User: A loop proline, ringed by aromatic side chains from a nanobody, marks this site on an ABM domain-containing protein from Bacillales.

The target sequence is: MIIIHAYLVVDPKHREEFLTLSKSIVEGSQAEEGNITYRLFEESDQPNSFVIVERWKDQAAVDFHNQTAHFLNFVGQVPALVLEPVNAEVYEVVDN

The starting nanobody is: EVQLVESGGGLVQAGGSLRLSCVASGIPSLSFFMAWYRQPPGNERDWVATIIGDHPFYADSVKGRFTVSRDNAKNTLYLQMNSLEPEDTATYYCWDGRYNIWGQGTLVTVSS

Here is the predicted structure of the unmutated complex.
């Protein structure tokens, strides 16, 4: 299982555009066969600080996700909406 | 250790061209997520271009003038800058999205 935490610091003037864009990637990602969970959260006391929490079956599922239209559309547009580069932390979880 | 080293900056007249290079070391190949940013004098760092695998993306201010590309055999990311304007004057930084690391920057000065 692969876990991804993608941290985003959204420019306040682009908040609504970001939220609209994120709906596409959330819905598209949740529809992928290899997706376990895909959820967008906002930090309660830090407006416009978001994290996407992702769980994928394996690396092949992540590789497929990275080729999807909803992924490429998001990663192509989001850099213009954020104050710093998206910080993605990736964890491999083995069965025990 | 992973390191990024930018080069190719310099002084150029408006309308001119420059090609920036970013050489990655400490890894067998360029990361899937690579980008160029720039910091104009006295301003914050701005996004310029991203390359995801072979898919390039550009800020509106540089579309049609700048081209990002990769050469995986040389572990090098390129930024071809054409039709340069004084507003393009900045320190240009390479960013690796896997390791979240930056290069040292290369200064581009565009004179009118």
């Amino acid at each position: 299982m692969i876990i991804i935490h993608a941290y985003l610091v959204v420019d306040p003037k682009h908040r609504e555009e970001f939220l609209t864009l994120s709906k596409s990637i959330v819905e598209g990602s949740q529809a992928e066969e290899g997706n376990i969970t895909y959820r967008l959260f906002e930090e309660s006391d830090q407006p416009n600080s978001f994290v996407i929490v992702e769980r994928w079956k394996d690396q092949a599922a992540v590789d497929f996700h990275n080729q999807t239209a909803h992924f490429l559309n998001f990663v192509g547009q989001v850099p213009a909406l954020v104050l710093e580069p998206v910080n993605a932390e990736v964890y491999e979880v083995v069965d025990n | 250790e992973v390191q990024l080293v930018e080069s190719g900056g310099g002084l150029v007249q408006a309308g001119g061209s420059l090609r920036l290079s970013c050489v990655a070391s400490g890894i067998p190949s360029l990361s899937f997520f690579m980008a160029w940013y720039r910091q104009p004098p006295g301003n914050e760092r701005d996004w310029v271009a991203t390359i995801i695998g072979d898919h390039p993306f550009y800020a509106d201010s540089v579309k049609g003038r700048f081209t990002v590309s990769r050469d995986n055999a040389k572990n090098t990311l390129y930024l071809q800058m054409n039709s340069l304007e004084p507003e393009d004057t900045a320190t240009y930084y390479c960013w690796d999205g896997r390791y979240n690391i930056w290069g040292q920057g290369t200064l581009v000065t565009v004179s009118s």

How do they meet?

Model: All structures and binding effects here are computed, with none measured at the bench. Numbering runs sequentially along each chain, not by an antibody scheme.

That proline is target Pro85, surrounded by the binder's framework Tyr37 and Trp102 and CDR3 Trp95. The binder also covers a helical surface: framework Trp47 meets target Pro79 and Ala80, while CDR1 Phe32 and Phe33 meet target Asn66 and Phe71, respectively. In CDR2, Ile52 rests on target Val75, His55 on Leu72, and Phe57 on Leu72 and Gly76.

User: What does p.Asn100Lys do in the binder's CDR3?

Model: Predicted binding is improved. Asn100 only grazes target Asn87, whereas Lys100 lies against the strand residues Asn87 and Ala88 and hydrogen-bonds to the Ala88 backbone. Lysine's length probably brings its amino group within reach of the strand. This substitution is carried forward.

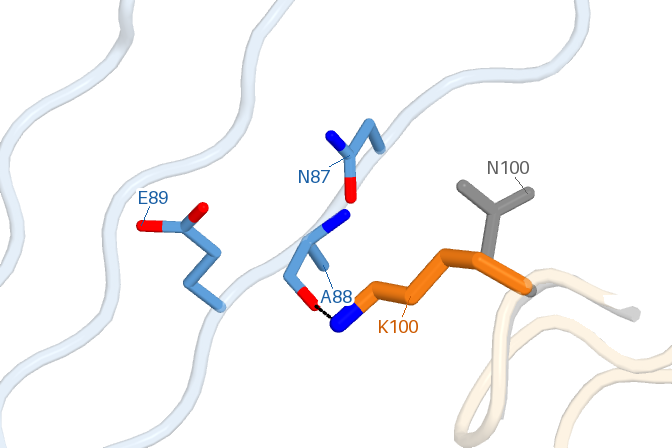
The p.Asn100Lys substitution, with the old side chain gray, the new one orange, and target Asn87, Ala88 and Glu89 blue. Here and below, any dashes link polar atoms that lie close in one sampled model; the description keeps to bonds found in a majority of the models.

User: What about adding p.Ile52Val and p.Phe57Trp in CDR2?

Model: This mutant underperforms the best design so far in silico and is dropped. Val52 still touches target Val75, while Trp57 keeps Leu72 and Gly76 but lacks the Val75 contact that Phe57 makes in the Lys100 design. Thinner packing there may outweigh a new hydrogen bond from binder Lys100 to target Asn87.

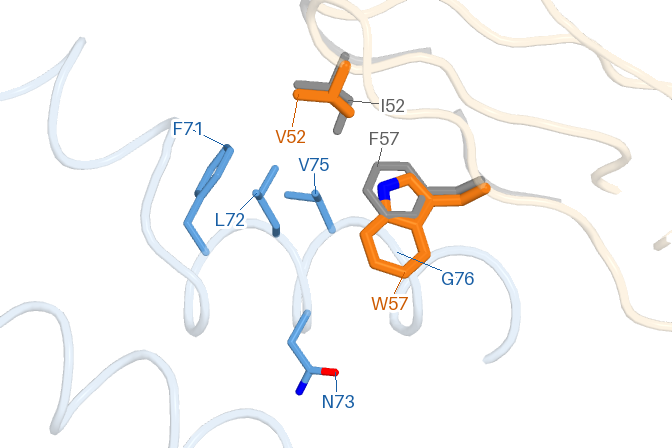
The p.Ile52Val and p.Phe57Trp substitutions beside target Leu72, Val75 and Gly76.

User: And p.Phe33Leu in CDR1 with p.Ile52Phe?

Model: The pair comes out ahead in the prediction. Position 52 trades target Val75 for Asn66 and Phe71, and binder Phe32 loses its contact with Asn66. Position 33 has no lasting contact in either the Lys100 design or this mutant. Aromatic packing against Phe71 plausibly explains the gain, although neither substitution is tested alone. Both join Lys100 in the best design so far.

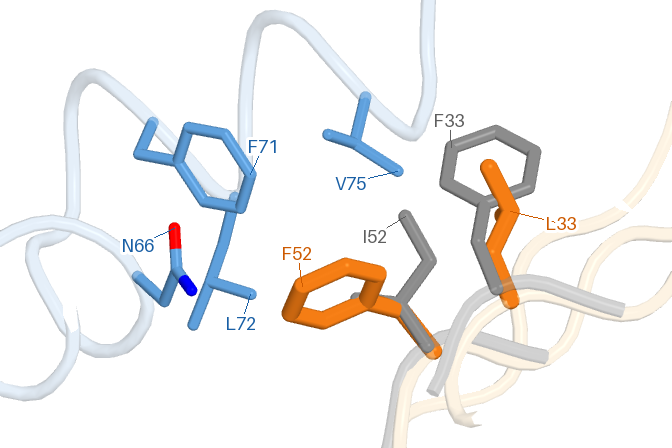
The p.Phe33Leu and p.Ile52Phe substitutions with target Asn66, Phe71 and Val75.

User: How do p.Phe52Asn and p.Phe57Trp fare?

Model: Predicted binding is greatly reduced, and the nanobody cannot be reliably placed on the target. Small, polar asparagine replaces the ring facing target Asn66 and Phe71, while a bulkier ring replaces the one over Leu72, Val75 and Gly76. Either could spoil the fit, and neither is kept.

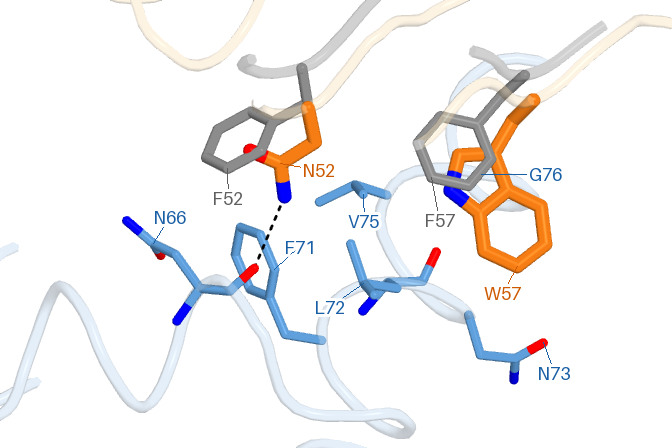
The p.Phe52Asn and p.Phe57Trp substitutions near target Asn66, Phe71, Leu72 and Gly76.

User: What happens with p.Phe52Tyr and p.Phe57Leu?

Model: The mutant is a far poorer predicted binder, with no trustworthy arrangement of the complex. Tyrosine adds a hydroxyl that may be costly to bury beside target Phe71, and leucine lacks the flat face that Phe57 lays over target Gly76. The best design so far stands.

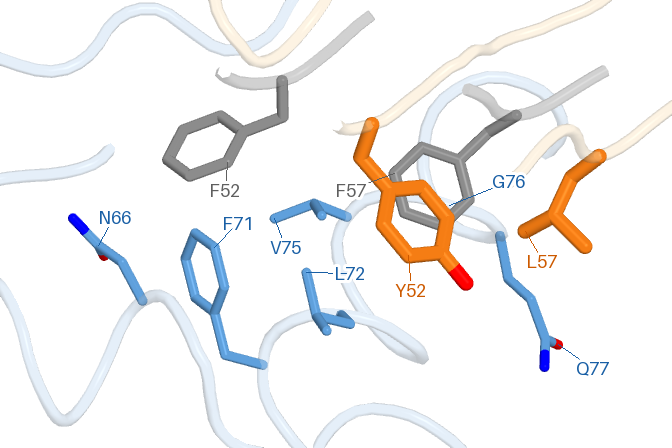
The p.Phe52Tyr and p.Phe57Leu substitutions alongside target Phe71, Leu72, Val75 and Gly76.

User: And p.Phe52Trp with p.His55Leu?

Model: This pair falls far behind in the prediction and is set aside. Trp52 still meets target Asn66 and Phe71, and Leu55 meets target Leu72 just as histidine does. Since the partners are the same, the contacts do not explain the loss.

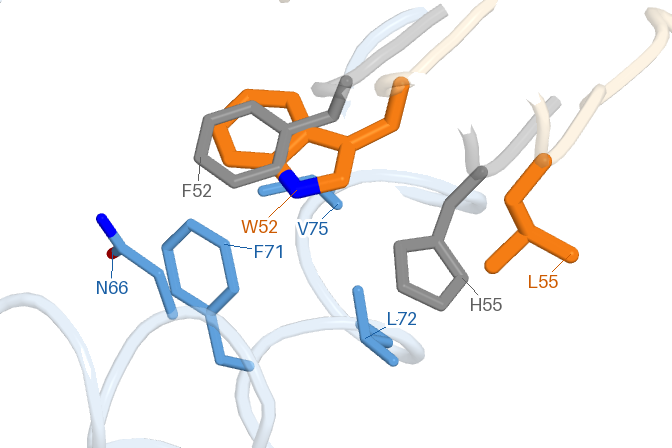
The p.Phe52Trp and p.His55Leu substitutions with target Asn66, Phe71 and Leu72.

User: What does p.Phe52Met do by itself?

Model: It underperforms heavily in silico. Methionine keeps target Phe71 and picks up Val75, but loses Asn66. As a lone substitution, it shows that hydrophobic character is not enough at this position in the model. A rigid, flat ring probably spans Asn66 and Phe71 better than a flexible chain. Phe52 stays.

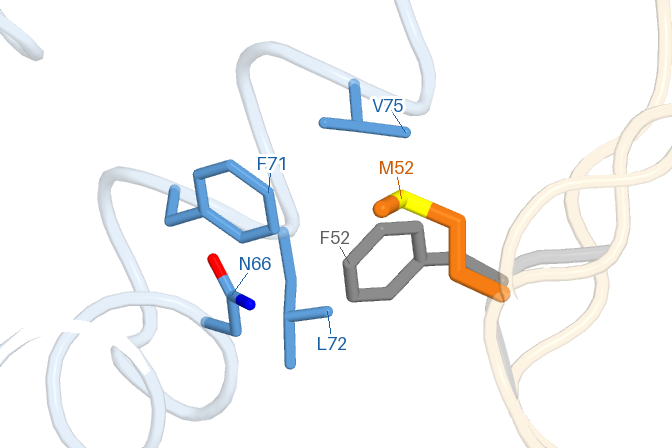
The p.Phe52Met substitution among target Asn66, Phe71, Leu72 and Val75.

User: What about p.Phe57Pro with p.Trp95Tyr?

Model: Predicted binding is sharply reduced, and no dependable binding geometry emerges. Proline removes the ring over target Leu72, Val75 and Gly76 and may distort the binder's backbone, while tyrosine offers target Pro85 less surface than tryptophan. Separate patches change together, so the blame cannot be divided. Both substitutions are discarded.

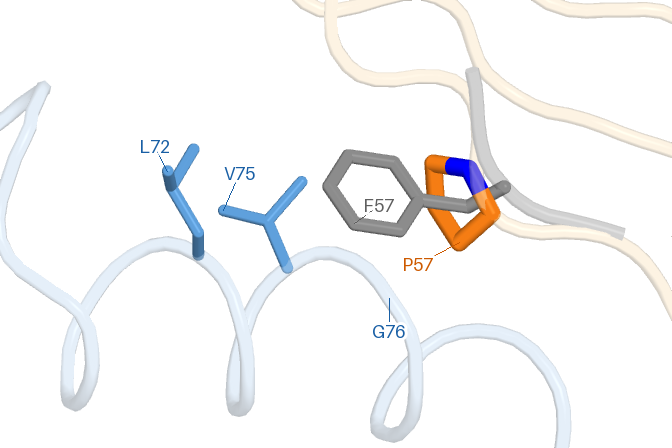
The p.Phe57Pro substitution, overlaid on the earlier design's pose, with target Leu72, Val75 and Gly76.

User: How about p.Asp54Glu in CDR2 and p.Arg98Glu in CDR3?

Model: Predicted binding is essentially unchanged. Neither position holds a persistent contact with the target before or after, which may be why even a charge reversal is tolerated. The best design so far keeps Asp54 and Arg98.

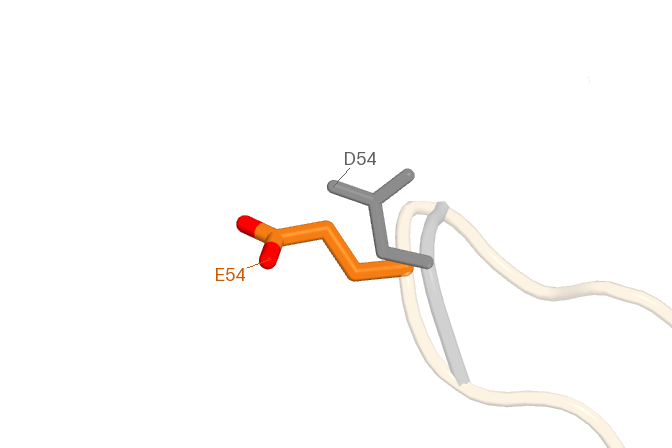
The p.Asp54Glu substitution, with no target residue near enough to be drawn.

User: What comes of p.Thr50Tyr and p.Phe52Ile in CDR2?

Model: They make a much poorer predicted binder, whose position on the target is uncertain. Binder Thr50 only brushes target Val75 and Pro79, and tyrosine may be too large for that space. Returning to isoleucine also gives up the ring against target Asn66 and Phe71. Neither is retained.

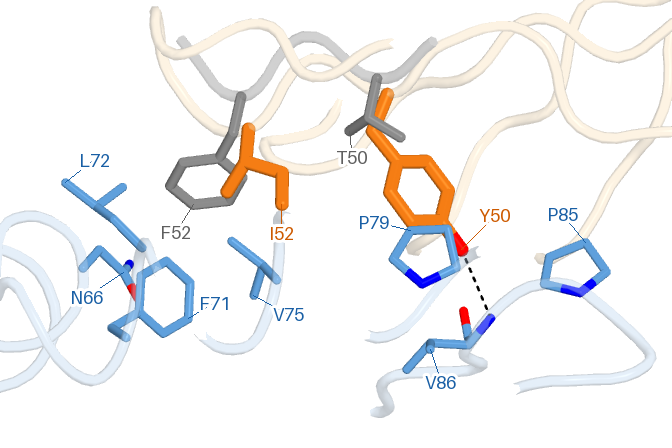
The p.Thr50Tyr and p.Phe52Ile substitutions near target Asn66, Phe71, Val75 and Pro79.

User: And p.Phe52Val with p.Phe57Gln?

Model: This mutant trails far behind in the prediction, lacks a convincing docked structure and is dropped. Valine is probably too short to bridge target Asn66 and Phe71, and glutamine brings a polar amide to the position facing nonpolar Leu72 and Val75.

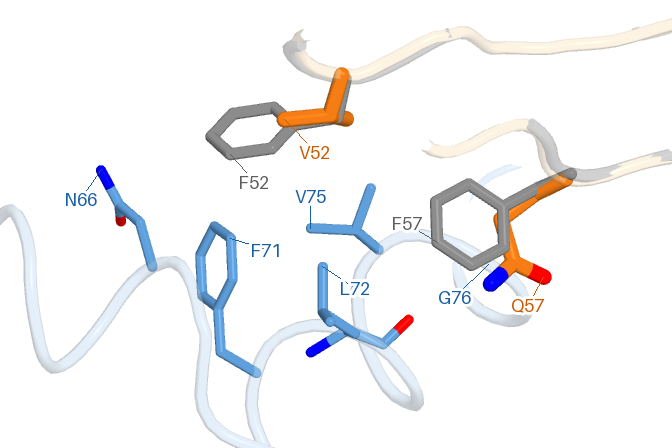
The p.Phe52Val and p.Phe57Gln substitutions, superimposed on the earlier design's pose, with target Asn66, Phe71, Leu72 and Val75.

User: What is the effect of p.His55Tyr with p.Phe57Lys?

Model: Predicted binding is greatly reduced, so both are left out. Binder His55 and Phe57 share target Leu72, but the mutant's placement is too unsure to say what replaces those contacts. Lysine's charge would probably be costly on this nonpolar patch, and the larger tyrosine could add crowding.

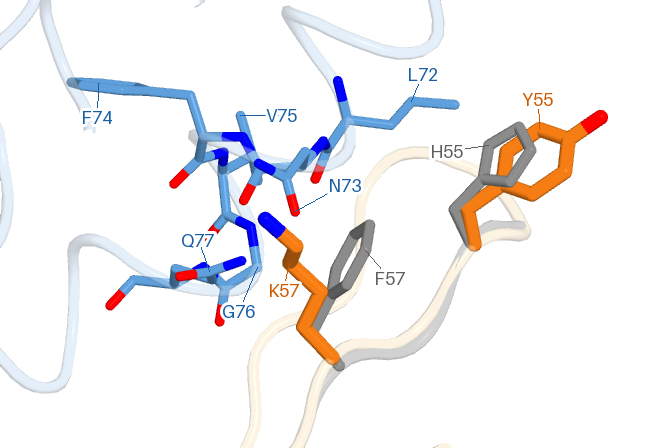
The p.His55Tyr and p.Phe57Lys substitutions, laid onto the earlier design's pose, with target Leu72, Val75 and Gly76.

User: How do p.Thr50Ser and p.Phe57Ser compare?

Model: They underperform by a wide margin in silico, with no settled binding mode. Serine trims a methyl group from position 50, near target Val75 and Pro79, and removes the whole ring from position 57. Uncovering target Leu72, Val75 and Gly76 seems the larger cost, though it is not isolated. The best design so far is unaltered.

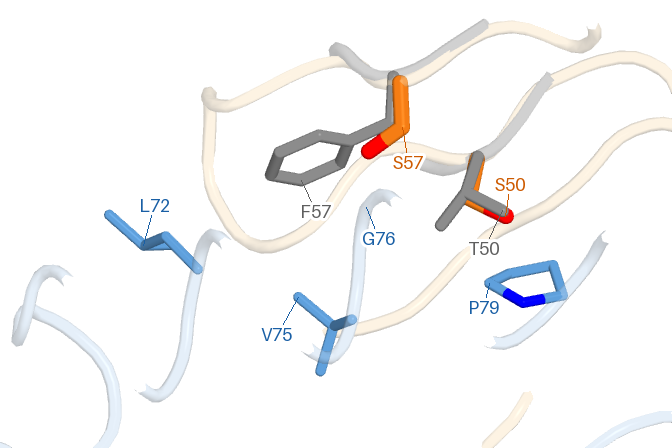
The p.Thr50Ser and p.Phe57Ser substitutions beside target Leu72, Val75, Gly76 and Pro79.

User: What about p.Lys100Trp?

Model: It is a far poorer predicted binder, and the complex cannot be modelled with any assurance. In the best design so far, Lys100 lies along target Asn87 and hydrogen-bonds both to it and to the Ala88 backbone. A bulky, rigid indole probably cannot reproduce the bonds made by lysine's flexible tip. Lys100 remains.

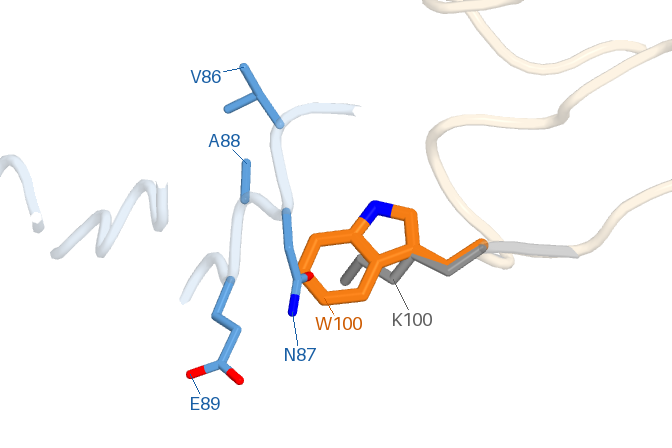
The p.Lys100Trp substitution, overlaid on the earlier design's pose, with target Val86, Asn87, Ala88 and Glu89.

User: And p.Thr50Ala with p.Phe52Ser?

Model: The pair comes out far behind in the prediction, without a reliable fit, and is not kept. Both side chains shrink. Serine is unlikely to fill the space against target Asn66 and Phe71, and alanine may give up threonine's light touch on target Val75 and Pro79.

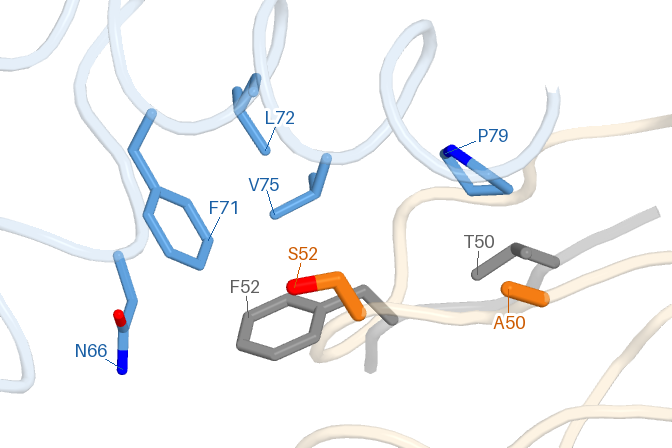
The p.Thr50Ala and p.Phe52Ser substitutions with target Asn66, Phe71, Val75 and Pro79.

User: What do p.Phe52Leu and p.Phe57Met do?

Model: Predicted binding is again steeply reduced, and the nanobody's orientation is left in doubt. Both replacements are hydrophobic, but neither presents a flat ring to the target surface running from Asn66 to Gly76. This suggests that shape matters along with greasiness. Both phenylalanines stay.

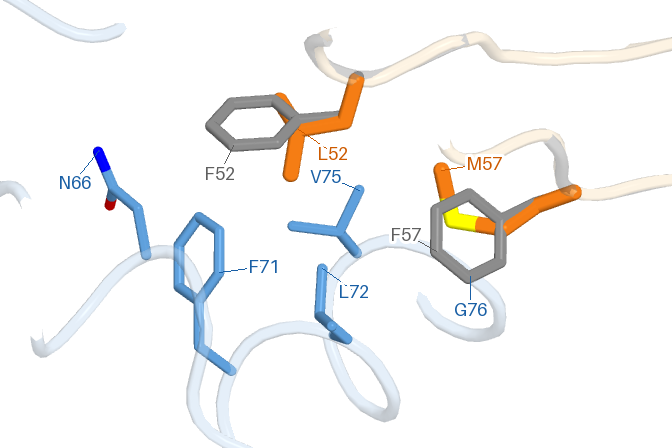
The p.Phe52Leu and p.Phe57Met substitutions, set on the earlier design's pose, with target Asn66, Phe71, Leu72 and Gly76.

User: How about p.Phe32Leu in CDR1 with p.Gly97Ser in CDR3?

Model: This mutant outperforms the best design so far in silico, and both substitutions are kept. Phe32 has no lasting target contact at this stage, whereas Leu32 just reaches target Asn66. Position 97 makes no regular contact as either glycine or serine. So faint a change does not explain the gain, and neither substitution can be credited alone.

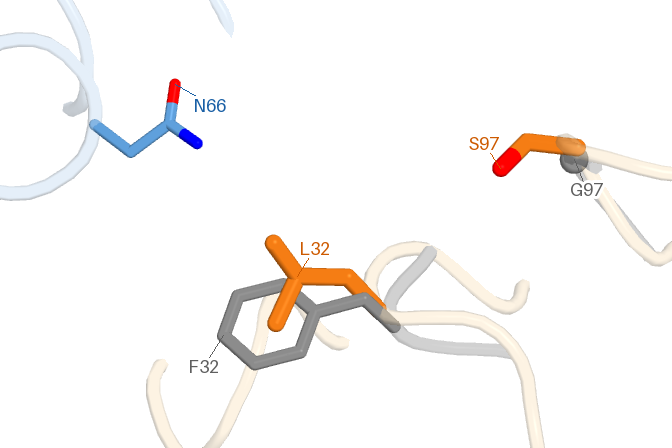
The p.Phe32Leu and p.Gly97Ser substitutions with target Asn66.

User: Which design is best overall?

Model: It carries p.Phe32Leu, p.Phe33Leu, p.Ile52Phe, p.Gly97Ser and p.Asn100Lys. It is a far better predicted binder than the starting nanobody, and its interface is modelled with confidence.

Its sequence is: EVQLVESGGGLVQAGGSLRLSCVASGIPSLSLLMAWYRQPPGNERDWVATIFGDHPFYADSVKGRFTVSRDNAKNTLYLQMNSLEPEDTATYYCWDSRYKIWGQGTLVTVSS

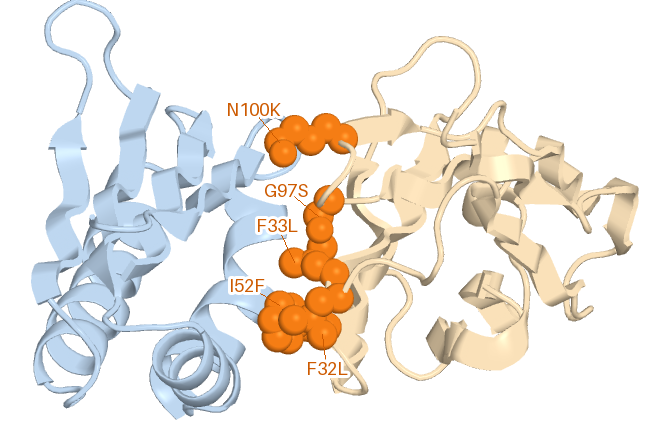
The whole final complex, with the target pale blue, the binder pale orange and side chains that differ from the start as orange spheres.

User: What does this target want from a binder?

Model: The predictions favor phenylalanine at binder position 52, against target Asn66 and Phe71, and at 57, over target Leu72, Val75 and Gly76. At binder position 100, they favor lysine, a long, flexible hydrogen-bond donor that reaches target Asn87 and the Ala88 backbone. Single substitutions support the choices at 52 and 100, while the case for 57 rests on paired ones.

The rest of the modelled interface puts binder Tyr37, Trp95 and Trp102 around target Pro85, binder Trp47 on target Pro79 and Ala80, and binder His55 on target Leu72. These contacts persist from the start, though none is probed alone.

The predictions argue against swapping either CDR2 phenylalanine for a polar, aliphatic or larger aromatic side chain, and against tryptophan at 100. They leave more freedom at binder positions 32, 33, 54, 97 and 98, which touch the target lightly or not at all once Phe52 and Lys100 are in place.